Scientist: The target is a bacterial N-acetylneuraminic acid synthase N-terminal domain-containing protein: MNTVLIAELGENHYGRWDVCRGMVTEAAANGATIAKFQTYTANQFGPDHEWFDWFRGVEMPEDVHFEMQQLCGELGITFLSSTFTRRSTDFLVDRMGLTALKLASSRVVDFDLLEHVNDRAGQVDTVYLSTGGATIQEIQRAVECLGSIDNLSLLHCTSQYPTEDPNVNLLAIRAMQNAFPDIPIGYSDHSRGTEACLAAVALGATVLEKHFTYHTRMPGDDHEGALTPETLAQLVGQITRLETMLGREEKIPMADEKKALTQLRGKMLEVDFNP

The starting minibinder is: MRFYEDAEELREELYRRLEETGIVAGNEEGWREFLEEFDYEELLKFAKGMAPAFYEELRRAAR

Predicted structure:
């Protein structure tokens, strides 16, 4: 499979690190390319935030980051995390040694943060930027802020959890490809099921991101639109087959159909229908 | 071999173990409703992922 598939564990571990280790293990075993986390503290959102207590219960401690990084290395899956602040960026880059970062849709117009990430281009060579809620002009500004990053990918995203079918807007991938022809376009999916991810690959997406969970009906906002171990493996198999089926952008006869073409394109006789 | 007699017995102990971790606080009804639809084998599979220490106890007891 050539498509990069990011399994976003997010907050679906519920702050249970034994559960989190199991989730990483399942993501690796079922064919994800990347296991992704979110690097924040509740204090960075502020004590008055409506979800402060939730964030406090699910925020990933620094030592758990190193544990998960080591586990990913042992399992052969890439560790990735979203940064939300300069402090989180410095932790991921300077203390963890990461060469790739994720920027969430909520940060796409946080130009000070984007410039801080760009200042780290000597080590950070890869950035995945989700673009939910953003206009082409806002994305263009973000791209300019990240101008020193060698491998920038832009992910089409709709920040609705789950995303209803009319709002998925998969053709935005084409619009972004046209607007940014030199930048790989990906897709960050929050819809139910796997259809949007598979269709995004057919539209030319090279990176997919989707939440990961043990069960889509578990309490919480990020389970209904998530992959399970079973649907992750299914999606990986479907993408692998699709990549083989895409072929070339040429309408030409295939070698293996020439026999049928020879047999069926022969002259037809103008004889009566009713003998 | 089953360590618990039926799914209801396993479900109640699994809920208690999840409750002890604090994850059900503030949504006890949602978590109970979620678990009600599971049969015995589904509860074991769920426990393997979401209550791994409890799952290991069950495996050791079945030895």
């Amino acid at each position: 499979m050539n498509t990069v598939l990011i399994a976003e564990l997010g907050e679906n571990h519920y702050g249970r690190w034994d559960v989190c280790r199991g989730m990483v293990t399942e993501a690796a075993a079922n064919g994800a390319t990347i296991a992704k986390f979110q690097t924040y503290t509740a204090n960075q959102f502020g004590p008055d935030h409506e979800w402060f207590d939730w964030f406090r219960g699910v925020e990933m401690p620094e030592d758990v980051h190193f544990e998960m990084q080591q586990l990913c290395g042992e399992l052969g899956i890439t560790f990735l995390s979203s940064t939300f602040t300069r402090r989180s960026t410095d932790f991921l880059v300077d203390r963890m040694g990461l060469t790739a970062l994720k920027l969430a849709s909520s940060r796409v117009v946080d130009f000070d943060l984007l410039e801080h990430v760009n200042d780290r281009a000597g080590q950070v060579d890869t950035v995945y930027l989700s673009t939910g809620g953003a206009t082409i002009q806002e994305i263009q500004r973000a791209v300019e802020c990240l101008g020193s990053i060698d491998n920038l990918s832009l992910l089409h995203c709709t920040s609705q959890y789950p995303t209803e079918d009319p709002n998925v807007n998969l053709l935005a991938i084409r619009a972004m490809q046209n607007a940014f022809p030199d930048i790989p376009i990906g897709y960050s999916d929050h819809s139910r099921g796997t259809e949007a991810c598979l269709a995004a690959v057919a539209l030319g997406a090279t990176v997919l991101e989707k939440h990961f969970t043990y069960h889509t009906r578990m309490p919480g906002d990020d389970h209904e639109g998530a992959l399970t171990p079973e649907t992750l493996a299914q999606l990986v198999g479907q993408i692998t087959r699709l990549e083989t089926m895409l072929g070339r952008e040429e309408k030409i006869p295939m070698a293996d159909e020439k026999k049928a073409l020879t047999q069926l394109r022969g002259k037809m006789l103008e004889v009566d229908f009713n003998p | 071999m089953r360590f618990y007699e039926d799914a209801e017995e396993l479900r109640e102990e699994l809920y208690r173990r999840l409750e002890e971790t604090g994850i059900v606080a503030g949504n006890e009804e949602g978590w109970r409703e979620f678990l009600e639809e599971f049969d015995y084998e589904e509860l074991l599979k769920f426990a393997k992922g979401m209550a791994p220490a409890f799952y290991e106890e069950l495996r050791r007891a079945a030895r």

All structures and binding effects discussed here are predicted rather than measured.

What does G22->W/G30->P/F34->S do to the binder?

Colleague: Computed binding goes down sharply, and no reliable complex emerges. In helix 2, serine removes the ring that lay against target H215, R217, M218 and P219, while proline may distort the backbone. The bulky loop tryptophan could also contribute.

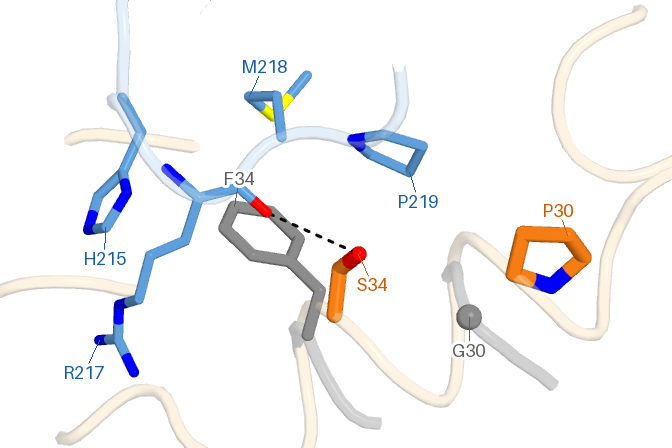
F34->S and G30->P near target H215, R217, M218 and P219, with old side chains gray, new ones orange and target residues blue. Dashes in these pictures mark polar contacts in a single prediction; the text counts only contacts that most of the models share.

Scientist: What about F38->Y/G49->W/M50->V?

Colleague: It underperforms in silico. Loop residue Y38 hydrogen-bonds to target H215 and R217, and W49 in helix 3 reaches target M23, E26, Y214 and P229. However, valine gives up most of M50's packing, and binder K45 loses its salt bridge to target E230. The new contacts apparently don't compensate.

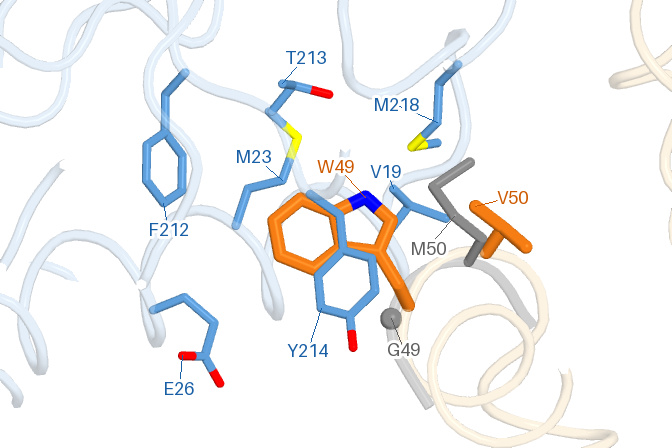
G49->W and M50->V near target V19, M23, E26, Y214 and M218.

Scientist: And W31->M/G49->V/M50->V?

Colleague: Predicted binding is greatly reduced, with no trustworthy placement. Losing W31's broad ring against target Y14 and P219 may matter, as may putting two valines, poor helix formers, side by side.

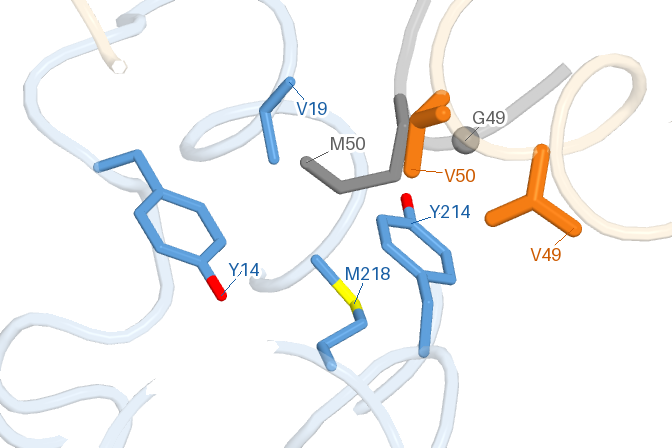
M50->V and G49->V beside target Y14, V19, Y214 and M218.

Scientist: How does G30->E/F34->L, in helix 2, fare?

Colleague: It is expected to enhance affinity and becomes the template for further mutations. E30 rests on target P219, which glycine only grazed, and binder N27 joins it. L34 leaves P219 but holds target H215, R217 and M218. Replacing flexible glycine may also steady the helix.

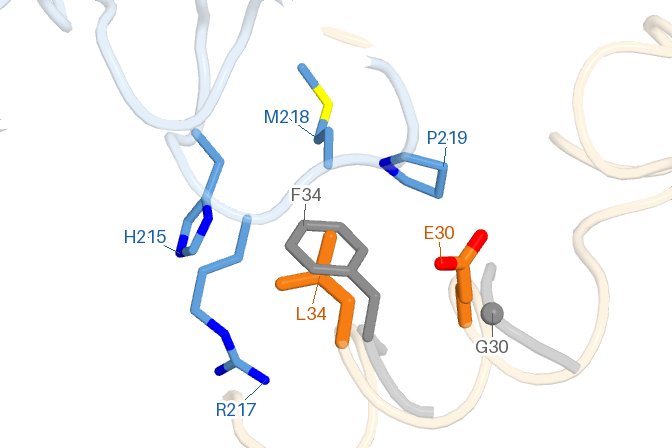
F34->L and G30->E beside target H215, R217, M218 and P219.

Scientist: What happens with T21->E/E30->Y/F38->S?

Colleague: Computed binding goes far down, leaving the binder's position uncertain. T21 lay against target R16, E30 against target P219 and F38 against target H215, so three contact points change at once and the cause can't be isolated.

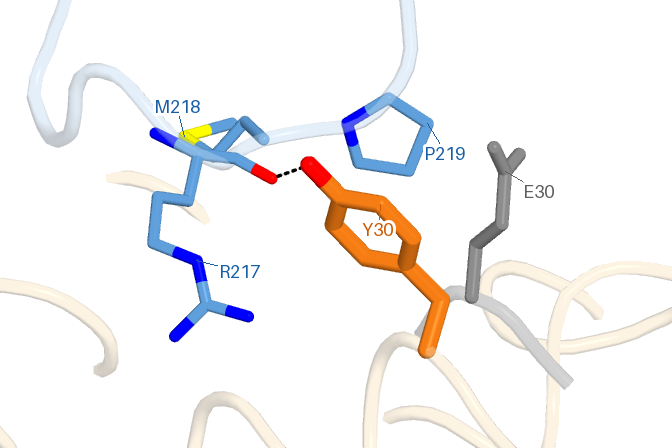
E30->Y near target R217, M218 and P219.

Scientist: And I23->V/N27->R/L34->F?

Colleague: That is predicted to diminish binding. V23 still meets target Y14 and R16, and F34 regains target P219, but R27 only skims that proline and binder W31 loses target M218. Charged arginine may suit this largely nonpolar patch poorly.

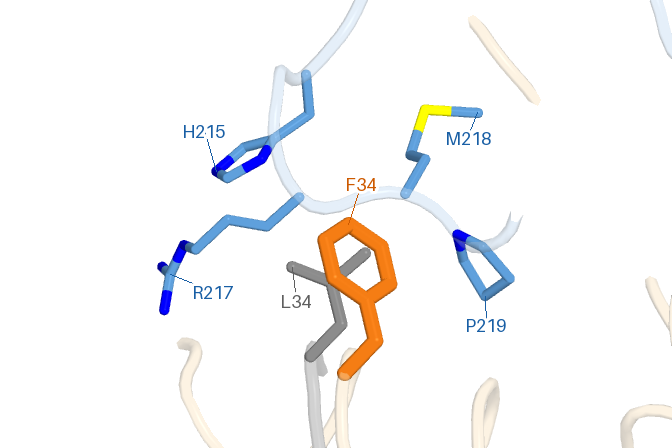
L34->F beside target H215, R217, M218 and P219.

Scientist: What does L34->F/K48->R give?

Colleague: Predicted binding is reduced. F34 has the same partners as leucine, and position 48 stays unengaged. The cost may be indirect: binder N27 leaves target P219, and M50 loses a backbone hydrogen bond to target R16.

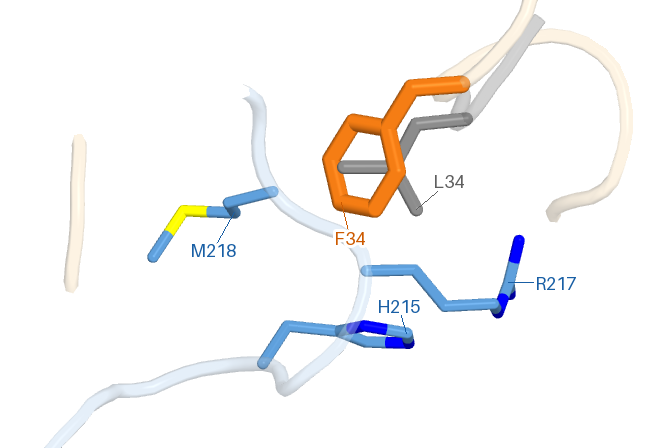
L34->F near target H215, R217 and M218.

Scientist: How about F46->L/A51->L, in helix 3 and the following loop?

Colleague: It underperforms badly in silico. L46 hardly reaches target M218, where phenylalanine sat, L51 merely brushes target R16 as alanine did, and binder M50 loses target Y214. Extra bulk at 51 might shift the helix, but neither mutation appears alone.

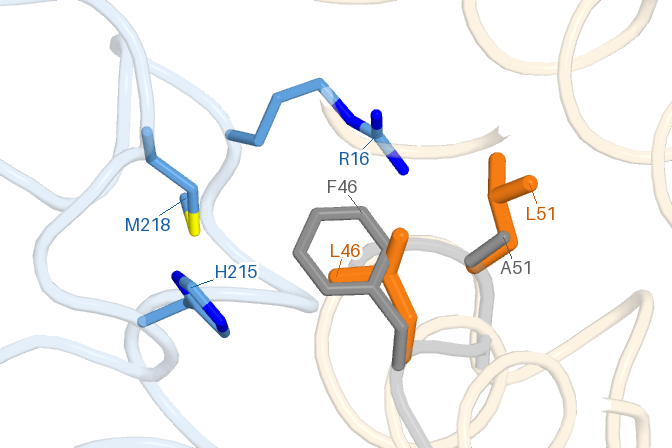
F46->L and A51->L near target R16, H215 and M218.

Scientist: And N27->M/L34->F/F46->I?

Colleague: Computed binding goes up, making this the template. Whereas asparagine met only target P219, M27 also reaches Y14 and W54, and its flexible, nonpolar chain plausibly suits those rings. F34 recovers target P219. The gain comes even though I46 loses contact and M50's backbone hydrogen bond disappears.

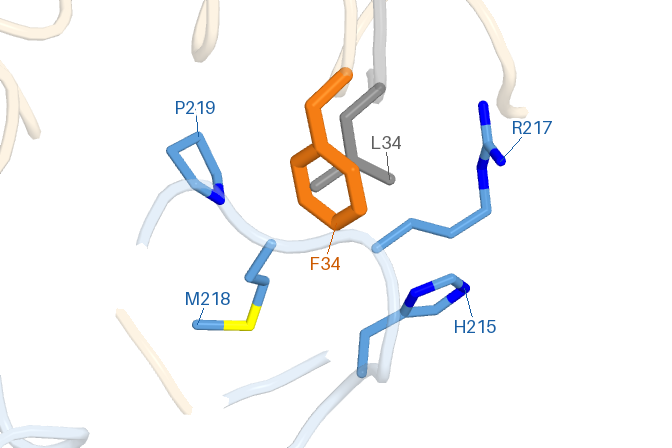
L34->F alongside target H215, R217, M218 and P219.

Scientist: What comes of E30->P/F34->W/M50->Q?

Colleague: It is expected to reduce affinity greatly, and no convincing bound arrangement appears. Proline may disturb helix 2 beside target P219, tryptophan may crowd the same target loop, and glutamine puts a polar group where methionine met hydrophobic side chains.

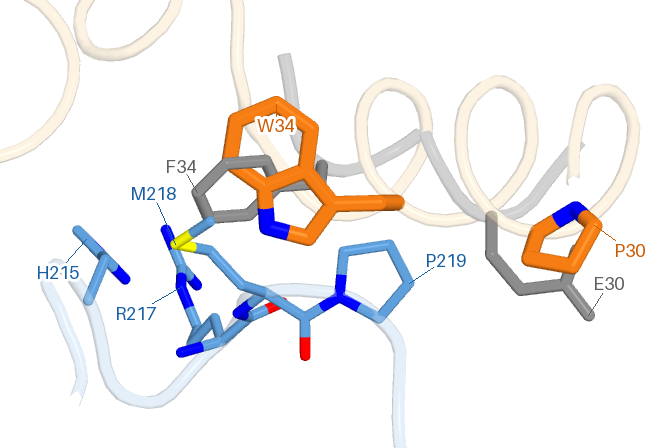
F34->W and E30->P near target H215, R217, M218 and P219.

Scientist: What about I23->V/M27->R/E30->G?

Colleague: Predicted binding is much reduced. R27 keeps target W54 and P219 but loses Y14, G30 scarcely reaches P219, and binder M50 leaves target Y214. V23 retains its partners, and T21 gains a hydrogen bond to target R16, apparently too little to offset the lost packing.

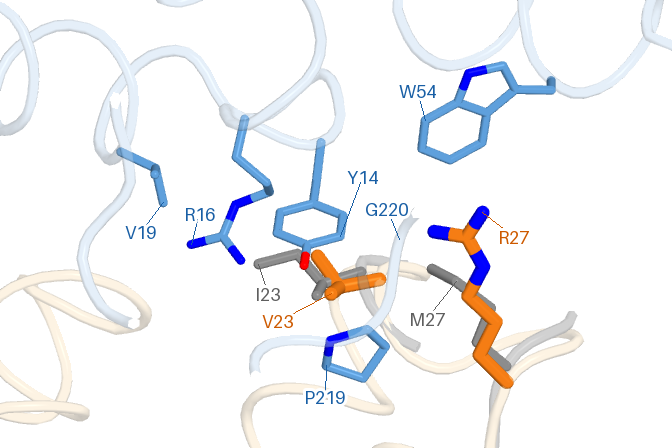
M27->R and I23->V near target Y14, R16, W54 and P219.

Scientist: And F38->L/M50->V?

Colleague: It outperforms in silico and becomes the template. The contacts don't explain why: L38 only grazes target H215, and V50 keeps target M218 while giving up Y14, V19 and Y214. Both earlier V50 designs also enlarged G49, so their losses needn't reflect this valine.

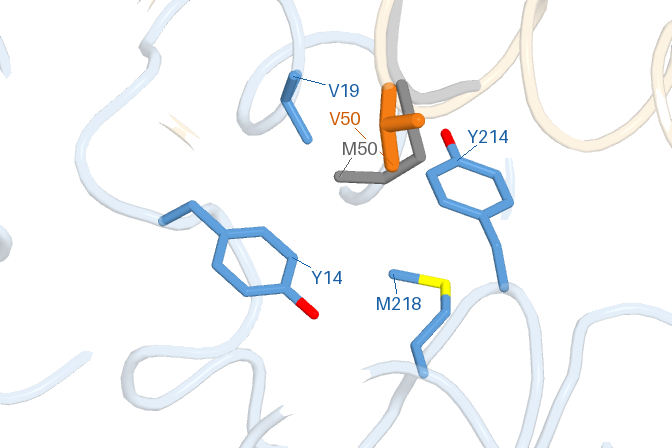
M50->V beside target Y14, V19, Y214 and M218.

Scientist: How does I23->V/K48->R do?

Colleague: Predicted binding is essentially unchanged, so the template stays. Valine, one carbon smaller, still rests against target Y14 and R16, and neither residue at 48 makes a lasting contact.

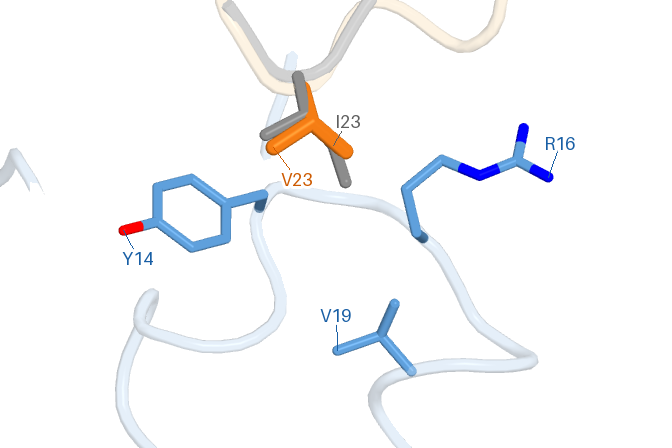
I23->V near target Y14, R16 and V19.

Scientist: And Y15->F/E36->A, in helices 1 and 2?

Colleague: Computed binding stays about level, and neither is kept. Both positions lack stable target contacts, so the hydroxyl and the charge seem dispensable.

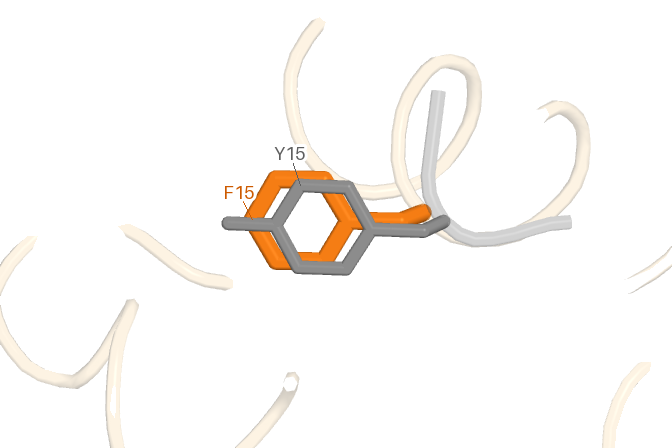
Y15->F, with no target residue close enough to draw.

Scientist: What does W31->Y/G49->S do?

Colleague: It is predicted to diminish binding severely. Y31 adds a hydrogen bond to target Y14 but loses M218, while S49 meets target Y214 and V50 gains target V19. Tryptophan's larger surface may be worth more than these additions, or position 49 may tolerate side chains poorly.

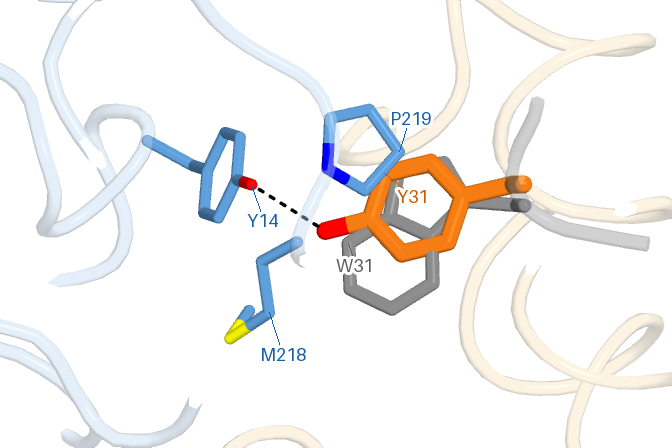
W31->Y beside target Y14, M218 and P219.

Scientist: How about I23->V/E36->A?

Colleague: Predicted binding is about the same, and the template stands. V23 again preserves contact with target Y14 and R16, while A36 remains outside the interface.

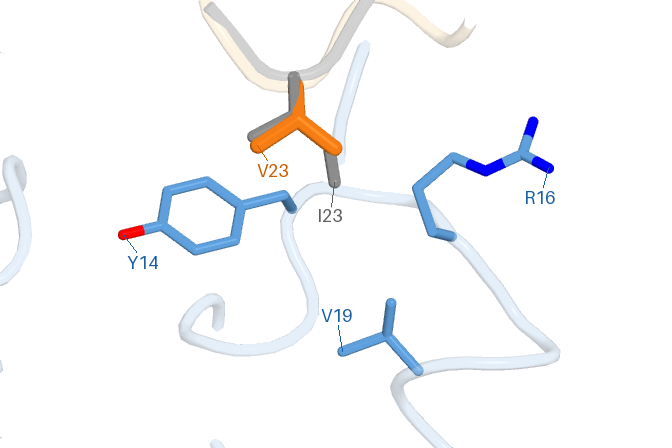
I23->V alongside target Y14, R16 and V19.

Scientist: And D6->S/E9->A/K48->R?

Colleague: Computed binding hardly moves, so none is adopted. Positions 6 and 9, near the binder's N-terminus, don't engage the target. R48 forms a salt bridge with target E26, perhaps worth little because water competes for both charges.

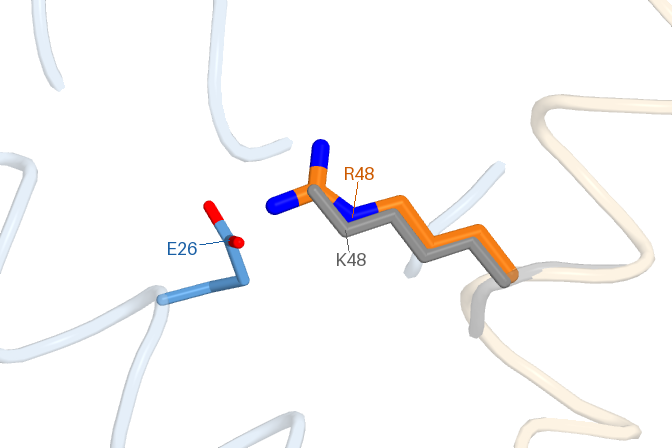
K48->R near target E26.

Scientist: Which design is best overall?

Colleague: The one carrying N27->M/G30->E/F38->L/F46->I/M50->V, with F34 restored. Its predicted binding is greatly improved over the start, and its interface is modelled with confidence: MRFYEDAEELREELYRRLEETGIVAGMEEEWREFLEELDYEELLKIAKGVAPAFYEELRRAAR

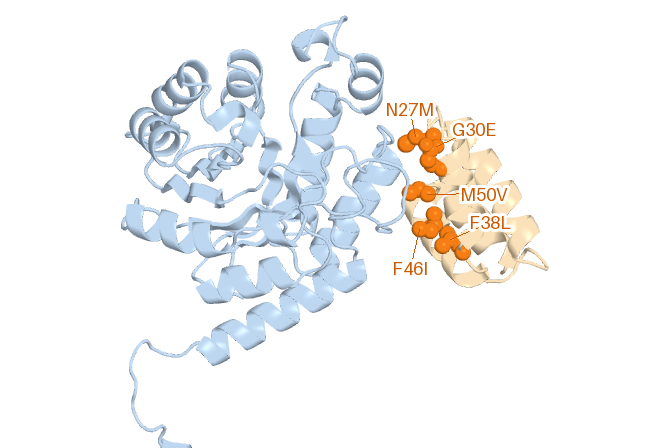
The final complex, with the target pale blue, the binder pale orange and side chains that differ from the start as orange spheres.

Scientist: What does this target want from a binder?

Colleague: The predictions favor nonpolar coverage of target Y14 and the target loop from H215 to P219. In helix 2, that means large aromatics: W31 across target Y14, M218 and P219, and F34 along that loop, although leucine can also serve at 34. Flexible, hydrophobic M27 extends the patch to target W54, and helix-compatible E30 leans on target P219.

Around this core, isoleucine or valine at 23 covers target Y14 and R16, with T21 also against R16. Acidic E37 pairs with target R217, and P52 sits against target D18. Modest hydrophobic side chains suffice in helix 3, with I46 reaching target H215 in the final model and V50 on target M218.

The predictions disfavor designs with proline at 30, arginine at 27, a smaller residue at 31, serine or tryptophan at 34, or a side chain at 49, though each came with other mutations. They favor preserving the central packing over trading it for extra hydrogen bonds, and show no clear reward for an added salt bridge at the edge.